# A Nanobody Interface with a Rikenella DUF4296 Protein

A binder that covers nonpolar side chains must also accommodate the polar groups among them, which give up contact with water as the surfaces meet. The site on the DUF4296 domain-containing protein from Rikenella posed this problem to a nanobody: aliphatic and aromatic residues lay across a helix, strands and loops, alongside a glutamate, a serine and exposed backbone. All structures here were computed, and every effect on binding is a prediction, not a measurement.

Target sequence: MTISFRKWFMLACAGIVSLSFTGCDDKNKEQNYLYTIGIEDYQYSSVGSGIDLFGPLTYLESLKIPSNLSVTSTNREDADAQAVARFDTEMAKIDADRLNTYSHYYFRYVLTSVERQQTIAQKEFGTK

Starting nanobody: EVQLVESGGGLVQAGGSLRLSCVASGITISNAFLAWYRQPPGNERDWVATIFGNLKLYADSVKGRFTVSRDNAKNTLYLQMNSLEPEDTATYYCWDHRTDIWGQGTLVTVSS

A model of the two together, with the target as the first chain:
Amino acid sequence: MTISFRKWFMLACAGIVSLSFTGCDDKNKEQNYLYTIGIEDYQYSSVGSGIDLFGPLTYLESLKIPSNLSVTSTNREDADAQAVARFDTEMAKIDADRLNTYSHYYFRYVLTSVERQQTIAQKEFGTK
Amino acid sequence: EVQLVESGGGLVQAGGSLRLSCVASGITISNAFLAWYRQPPGNERDWVATIFGNLKLYADSVKGRFTVSRDNAKNTLYLQMNSLEPEDTATYYCWDHRTDIWGQGTLVTVSS
């Protein structure tokens, strides 16, 4: 168990419900599970004479992919499965044909569990 | 109405540090595509840093010295500027890509 997990647990309990520690034996109790969606290893090269400072980011912004997800569920495995399903739906918005104007691009979308501070899904776009 | 208001500029000695703030209203910055630009006296406005979700990008001239960040609860974008050089003297602006709105700017003067 990492120090980030203990820090997150304290923040979730201290900020919202002070009694959540005392009721932890009810496995059917619904909880909010938090995730982030972010971009890692971003690279691109333009073709032609122009400099496109932001490259694919303008297109990616237009897709309105959320940076945060909250999933309500009674258990973490179900919450992770729902988060992955939503992540896959969001990734399906990305049309590679819209990126063909770049001679080289690479980026990786990453779904991260906030509680565990670890990647639970990812999808690569382009080539390194 | 969308508004961006920069603050935190001032006079600082070379090697010093400043933190700039950009308070946003009328937009939610958590998913926003935001940037810092600067305009040195008598020159064009130059890109400094961008934040988009977790992605942070920097101009080569500021890499390792400047850090962009945000506080979603305060709806505020930050630029931490360390190891300042006289060449960093400029008016600094925050900018929202979606709305093309600029702040009024905050002046940073780095003296040798």

Numbering runs sequentially along each chain and follows no antibody convention. In the starting model, binder F33 in CDR1 and F52 in CDR2 lay against the target helix carrying L57 and E61. Binder W47, T50 and W95 gathered around target F54, while H97 in CDR3 hydrogen-bonded to target E61. Each round was compared with the parent sequence, the best design up to that point.

## The CDR2 contact patch

Round 1 made the replacement L55V in CDR2, where leucine had rested against target I39, Y42 and L57. With valine present, the binder's hold on the target was predicted to tighten. Valine kept the same partners, but its surroundings shifted. Binder F33 gained target T58 and binder L57 gained target Y44 and F54, while binder F52 and N54 lost their packing against target I39 and G38, respectively. The shorter, β-branched side chain may have let its neighbours settle more favorably. L55V was carried forward.

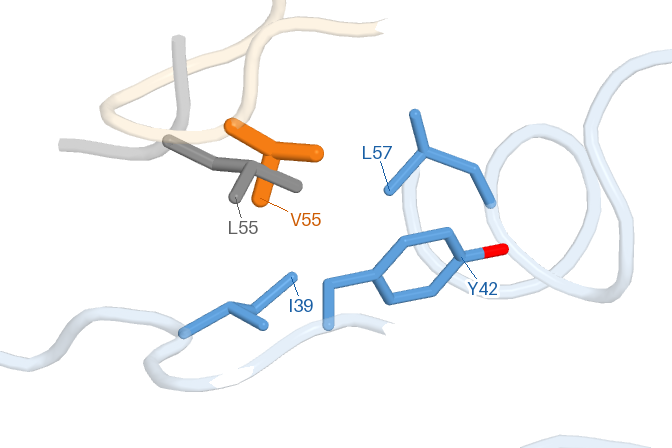
L55V beside target I39, Y42 and L57, with the old side chain gray, the new one orange and target residues blue. Each close-up shows one of several predicted models, with close polar atoms joined by dashes; a bond that most other predictions lack is treated as absent in the text.

Round 2 tried F52G, removing a CDR2 ring that lay on target L57 and E61. Per the model, this probably lowered affinity sharply. No reliable bound arrangement emerged, so there were no new contacts to read. Glycine has no side chain, and it plausibly left a cavity over the helix while making the loop more flexible. The parent sequence kept F52.

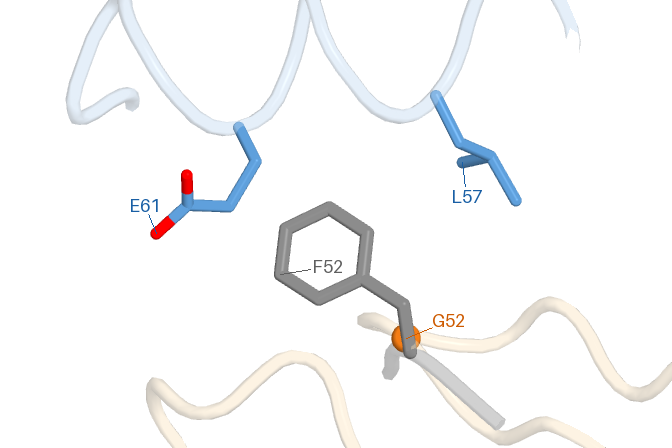
F52G with target L57 and E61.

## The CDR1 edge

Round 3 introduced N31D in CDR1, where asparagine hydrogen-bonded to S67 in a target loop. The computation suggested a binder about as potent at binding as the parent sequence. Aspartate also bonded to S67, presumably because a carboxylate can accept a hydrogen bond much as an amide oxygen does. The replacement was not adopted.

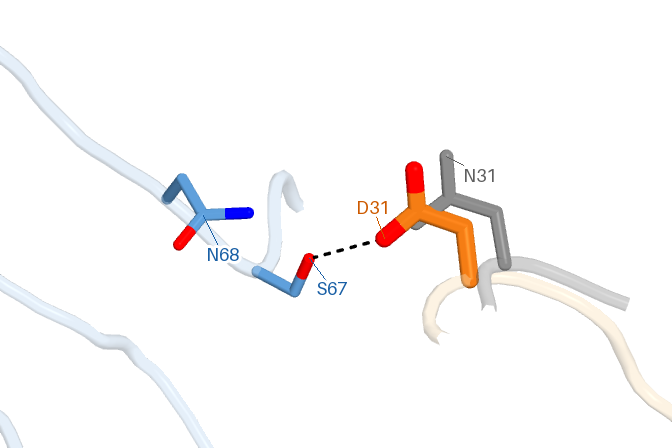
N31D near target S67 and N68.

Round 4 exchanged the same asparagine, the partner of target S67, for a nonpolar residue through N31V. With valine in place, the predicted grip stayed about the same. Valine only grazed S67 and the hydrogen bond disappeared, suggesting that this bond contributed little, as is common where water can substitute. N31 remained.

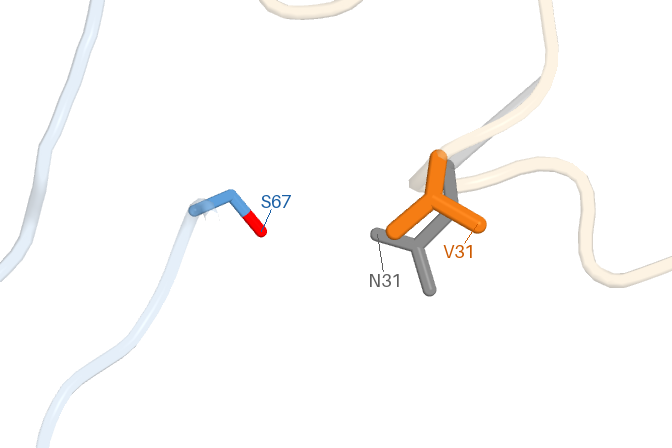
N31V next to target S67.

## The nonpolar centre

Round 5 combined F52I + V55W in CDR2. The phenylalanine had touched target L57 and E61, and the valine target I39, Y42 and L57. According to the model, the pair probably reduced affinity greatly, and the binder could not be placed with confidence. Isoleucine may have covered the helix poorly, or tryptophan may have crowded the space that valine filled, but the effects could not be separated. Neither replacement was kept.

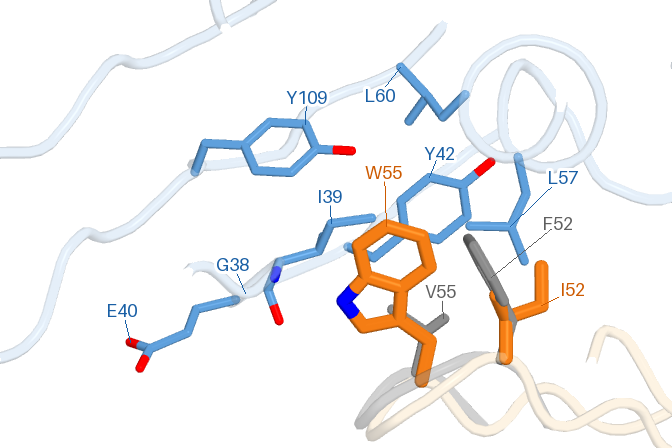
F52I + V55W laid onto the earlier design's pose, among target residues including I39, Y42, L57 and L60.

Round 6 made T50Y at a CDR2 threonine that sat against target F54. This was predicted to leave the binder far less potent at binding than the parent sequence. The model found no convincing complex. Because binder F33 and W47 already flanked target F54, there was probably too little room for another large ring. Threonine stayed.

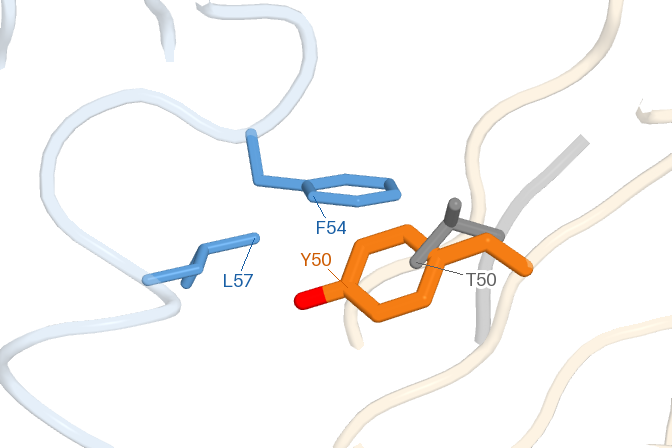
T50Y with target F54 and L57.

Round 7 introduced L57N in the binder's CDR2, where leucine touched target Y42, Y44 and F54. Given asparagine there, the binder's hold was expected to loosen greatly. Its position on the target became uncertain. Asparagine is close to leucine in size, so polarity was the likelier cause: an amide among aromatic rings would shed water with few hydrogen bonds in return. The parent sequence was unchanged.

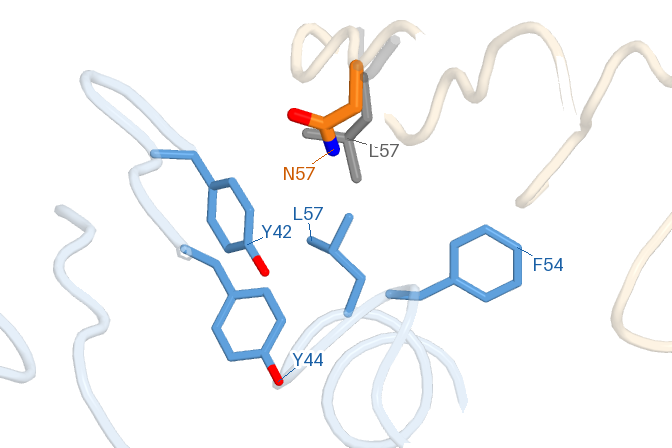
Binder L57N with target Y42, Y44, F54 and L57.

Round 8 tested F33R in CDR1, where the ring spanned target F54, L57, T58 and E61. The model indicated a probable large fall in affinity and gave no dependable binding geometry. Although arginine could in principle pair with target E61, burying its charge beside target F54 and L57 probably cost more than such a pairing could repay. The replacement was dropped.

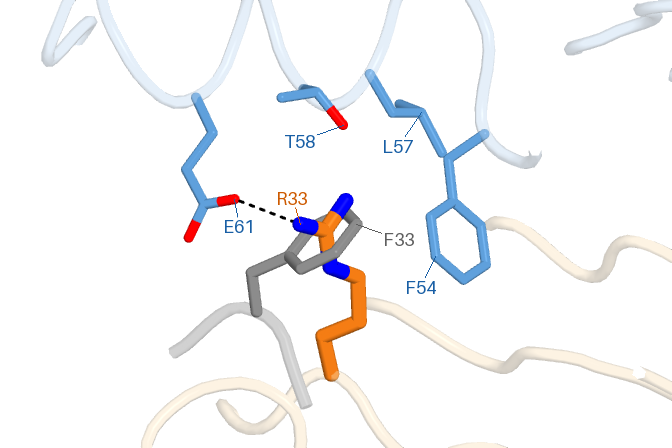
F33R facing target F54, L57, T58 and E61.

## The rim of the site

Round 9 joined G53I + R98S. The glycine, in CDR2, had no consistent contact with the target, and the arginine, in CDR3, only brushed target E61. Together the replacements were predicted to make the binder more potent at binding than the parent sequence. Isoleucine lightly touched target I37, G38, I39 and S67, and serine skimmed target E61 and K64. Binder F52 gained packing against target I39 and L60, while binder H97 lost its packing against target E61.

Isoleucine may have steadied CDR2 and seated the neighbouring ring more fully, or removing arginine may have relieved repulsion near target K64. Neither was tried alone, so the credit belonged to the pair, and both were carried forward.

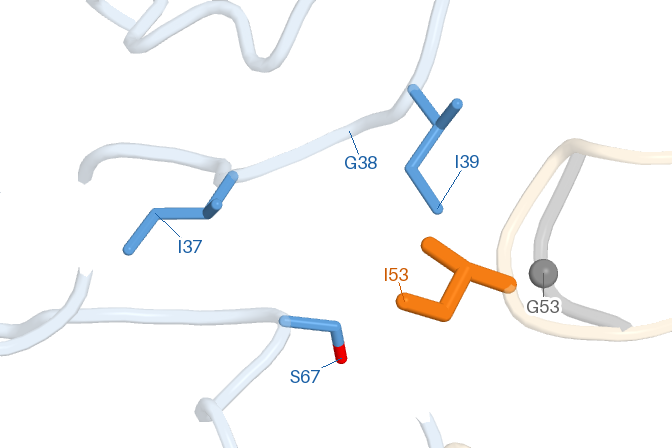
G53I beside target I37, G38, I39 and S67.

Round 10 applied N31D to the new parent sequence, in which asparagine still hydrogen-bonded to target S67. With aspartate present, the modelled hold remained much as before. The new residue bonded to S67 and also reached its backbone. The cost of drawing a charged group out of water may have offset that added interaction. N31 was retained.

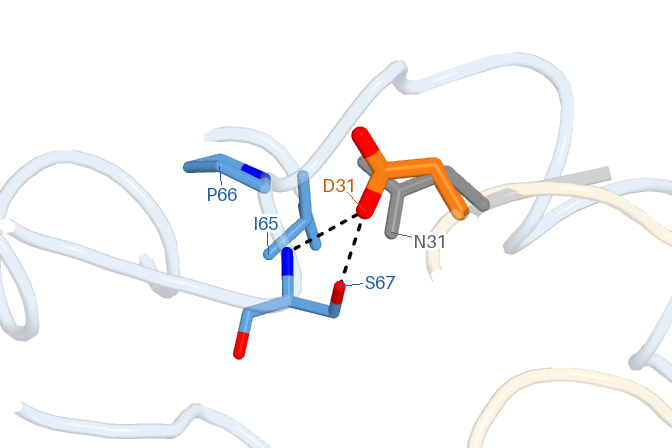
N31D alongside target I65, P66 and S67.

## CDR2 between the target's strand and helix

Round 11 made F52Y, adding a hydroxyl to the ring that now contacted target I39, L57, L60 and E61. Per the model, affinity probably changed little. Tyrosine preserved all these contacts, which suggested that the ring did the work and the hydroxyl was simply tolerated. The parent sequence kept phenylalanine.

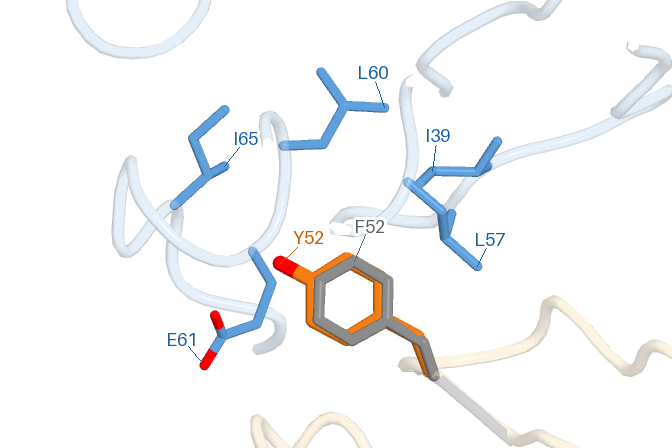
F52Y among target I39, L57, L60, E61 and I65.

Round 12 tried F52L, putting an aliphatic side chain where the ring met target I39, L57, L60 and E61. The resulting binder was computed to be far less potent at binding than the parent sequence. Leucine retained target L57 and E61 but no longer reached I39 or L60. In CDR3, binder H97 lost both its packing against target T58 and its hydrogen bond to target E61, which bonded to binder S98 instead.

Taken with the glycine and tyrosine variants, this implied that position 52 needed the reach and flat face of an aromatic ring, beyond hydrophobicity alone. F52L was discarded.

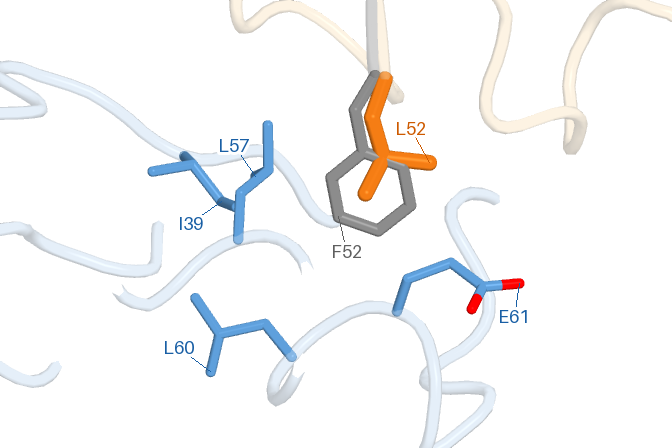
F52L with target I39, L57, L60 and E61.

Round 13 introduced N54K in CDR2. Asparagine had lain against G38 and I39 of the target strand and hydrogen-bonded to the I39 backbone. With lysine there, the binder's hold was predicted to loosen. Lysine made only glancing contact with I39, and the hydrogen bond was gone. A short amide apparently matched the strand's backbone in a way that a long, flexible amine could not. N54 stayed.

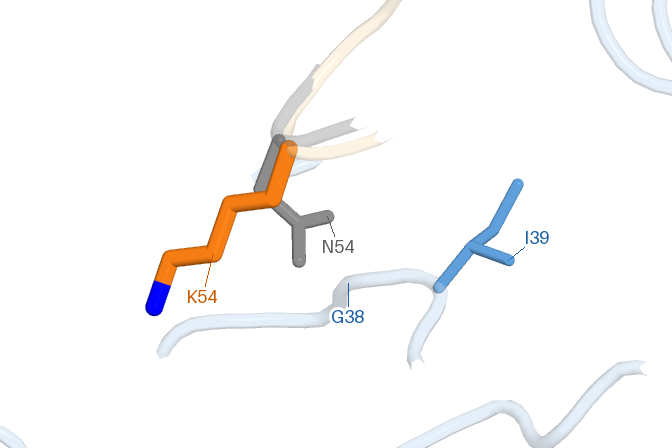
N54K beside target G38 and I39.

Round 14 paired V55T + S98G. The CDR2 valine had nestled against target I39, Y42 and L57, while the CDR3 serine made slight contact with target E61 and K64. In the model, the pair probably lowered affinity by a wide margin. Threonine kept target Y42 and L57 but lost I39, and glycine only grazed target E61. Threonine resembles valine in shape, so its hydroxyl may have been unwelcome in this nonpolar patch, although glycine could also have made CDR3 too mobile. The cause remained unresolved, and neither replacement was retained.

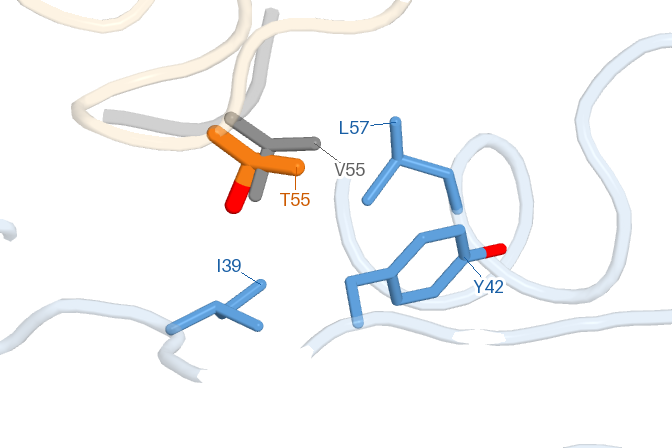
V55T with target I39, Y42 and L57.

## CDR1 along the target's helix and loop

Round 15 made F33L in CDR1, where phenylalanine covered target F54, L57, T58 and E61. The computation suggested that leucine rendered the binder more potent at binding than the parent sequence. It kept those partners and added a hydrogen bond from its own backbone to target E61. Binder W95 regained contact with target F54, although binder D96 came close to the like charge of target E61.

A smaller side chain that was still nonpolar may have allowed a closer approach without the burial penalty inferred for arginine. F33L entered the parent sequence.

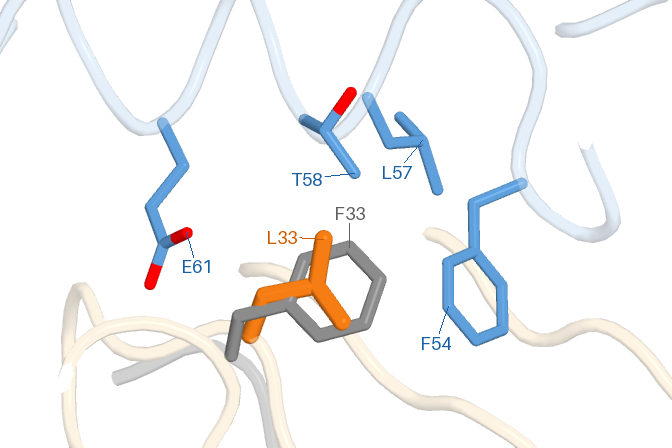
F33L facing target F54, L57, T58 and E61.

Round 16 returned to N31D, with the asparagine now hydrogen-bonded to both the side chain and the backbone of target S67. With aspartate substituted, the binder's hold was expected to stay about level. The same bonds formed, consistent with an edge position that cared little about charge. The replacement was not carried forward.

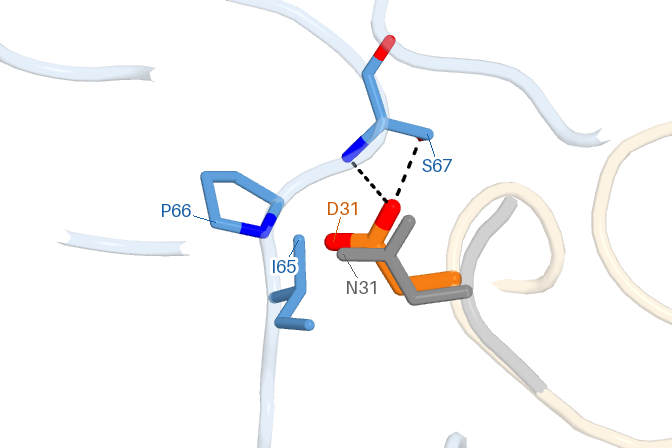
N31D near target I65, P66 and S67.

## The whole interface

The best design overall carried F33L + G53I + L55V + R98S. It was predicted to bind far better than the starting nanobody, and its interface was modelled with confidence.

Final sequence: EVQLVESGGGLVQAGGSLRLSCVASGITISNALLAWYRQPPGNERDWVATIFINVKLYADSVKGRFTVSRDNAKNTLYLQMNSLEPEDTATYYCWDHSTDIWGQGTLVTVSS

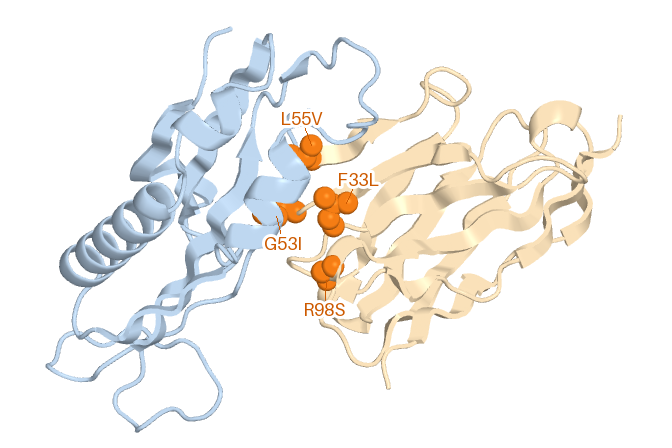
The whole final complex, with the target pale blue, the binder pale orange and side chains that differ from the start as orange spheres.

The predictions favored a closely fitted nonpolar surface over target I39, Y42, F54, L57 and L60. On the binder, this meant leucine at 33, phenylalanine or tyrosine at 52, valine at 55 and leucine at 57, with a small residue such as threonine at 50. Shape mattered locally, since exchanging phenylalanine for leucine improved predicted binding at 33 and greatly weakened it at 52. Binder W47 and W95 completed the packing around target F54 but were never varied.

Among polar contacts, the predictions favored binder N54 against the backbone of target I39, whereas binder position 31 accepted asparagine, aspartate or valine. Binder I53 and S98 were favored as a pair, and the bond from binder H97 to target E61 was present in the best design without being tested directly. The models argued against losing the ring at binder position 52, adding a bulky ring at 50, placing lysine at 54, or bringing charged or polar groups into the nonpolar centre at 33 and 57.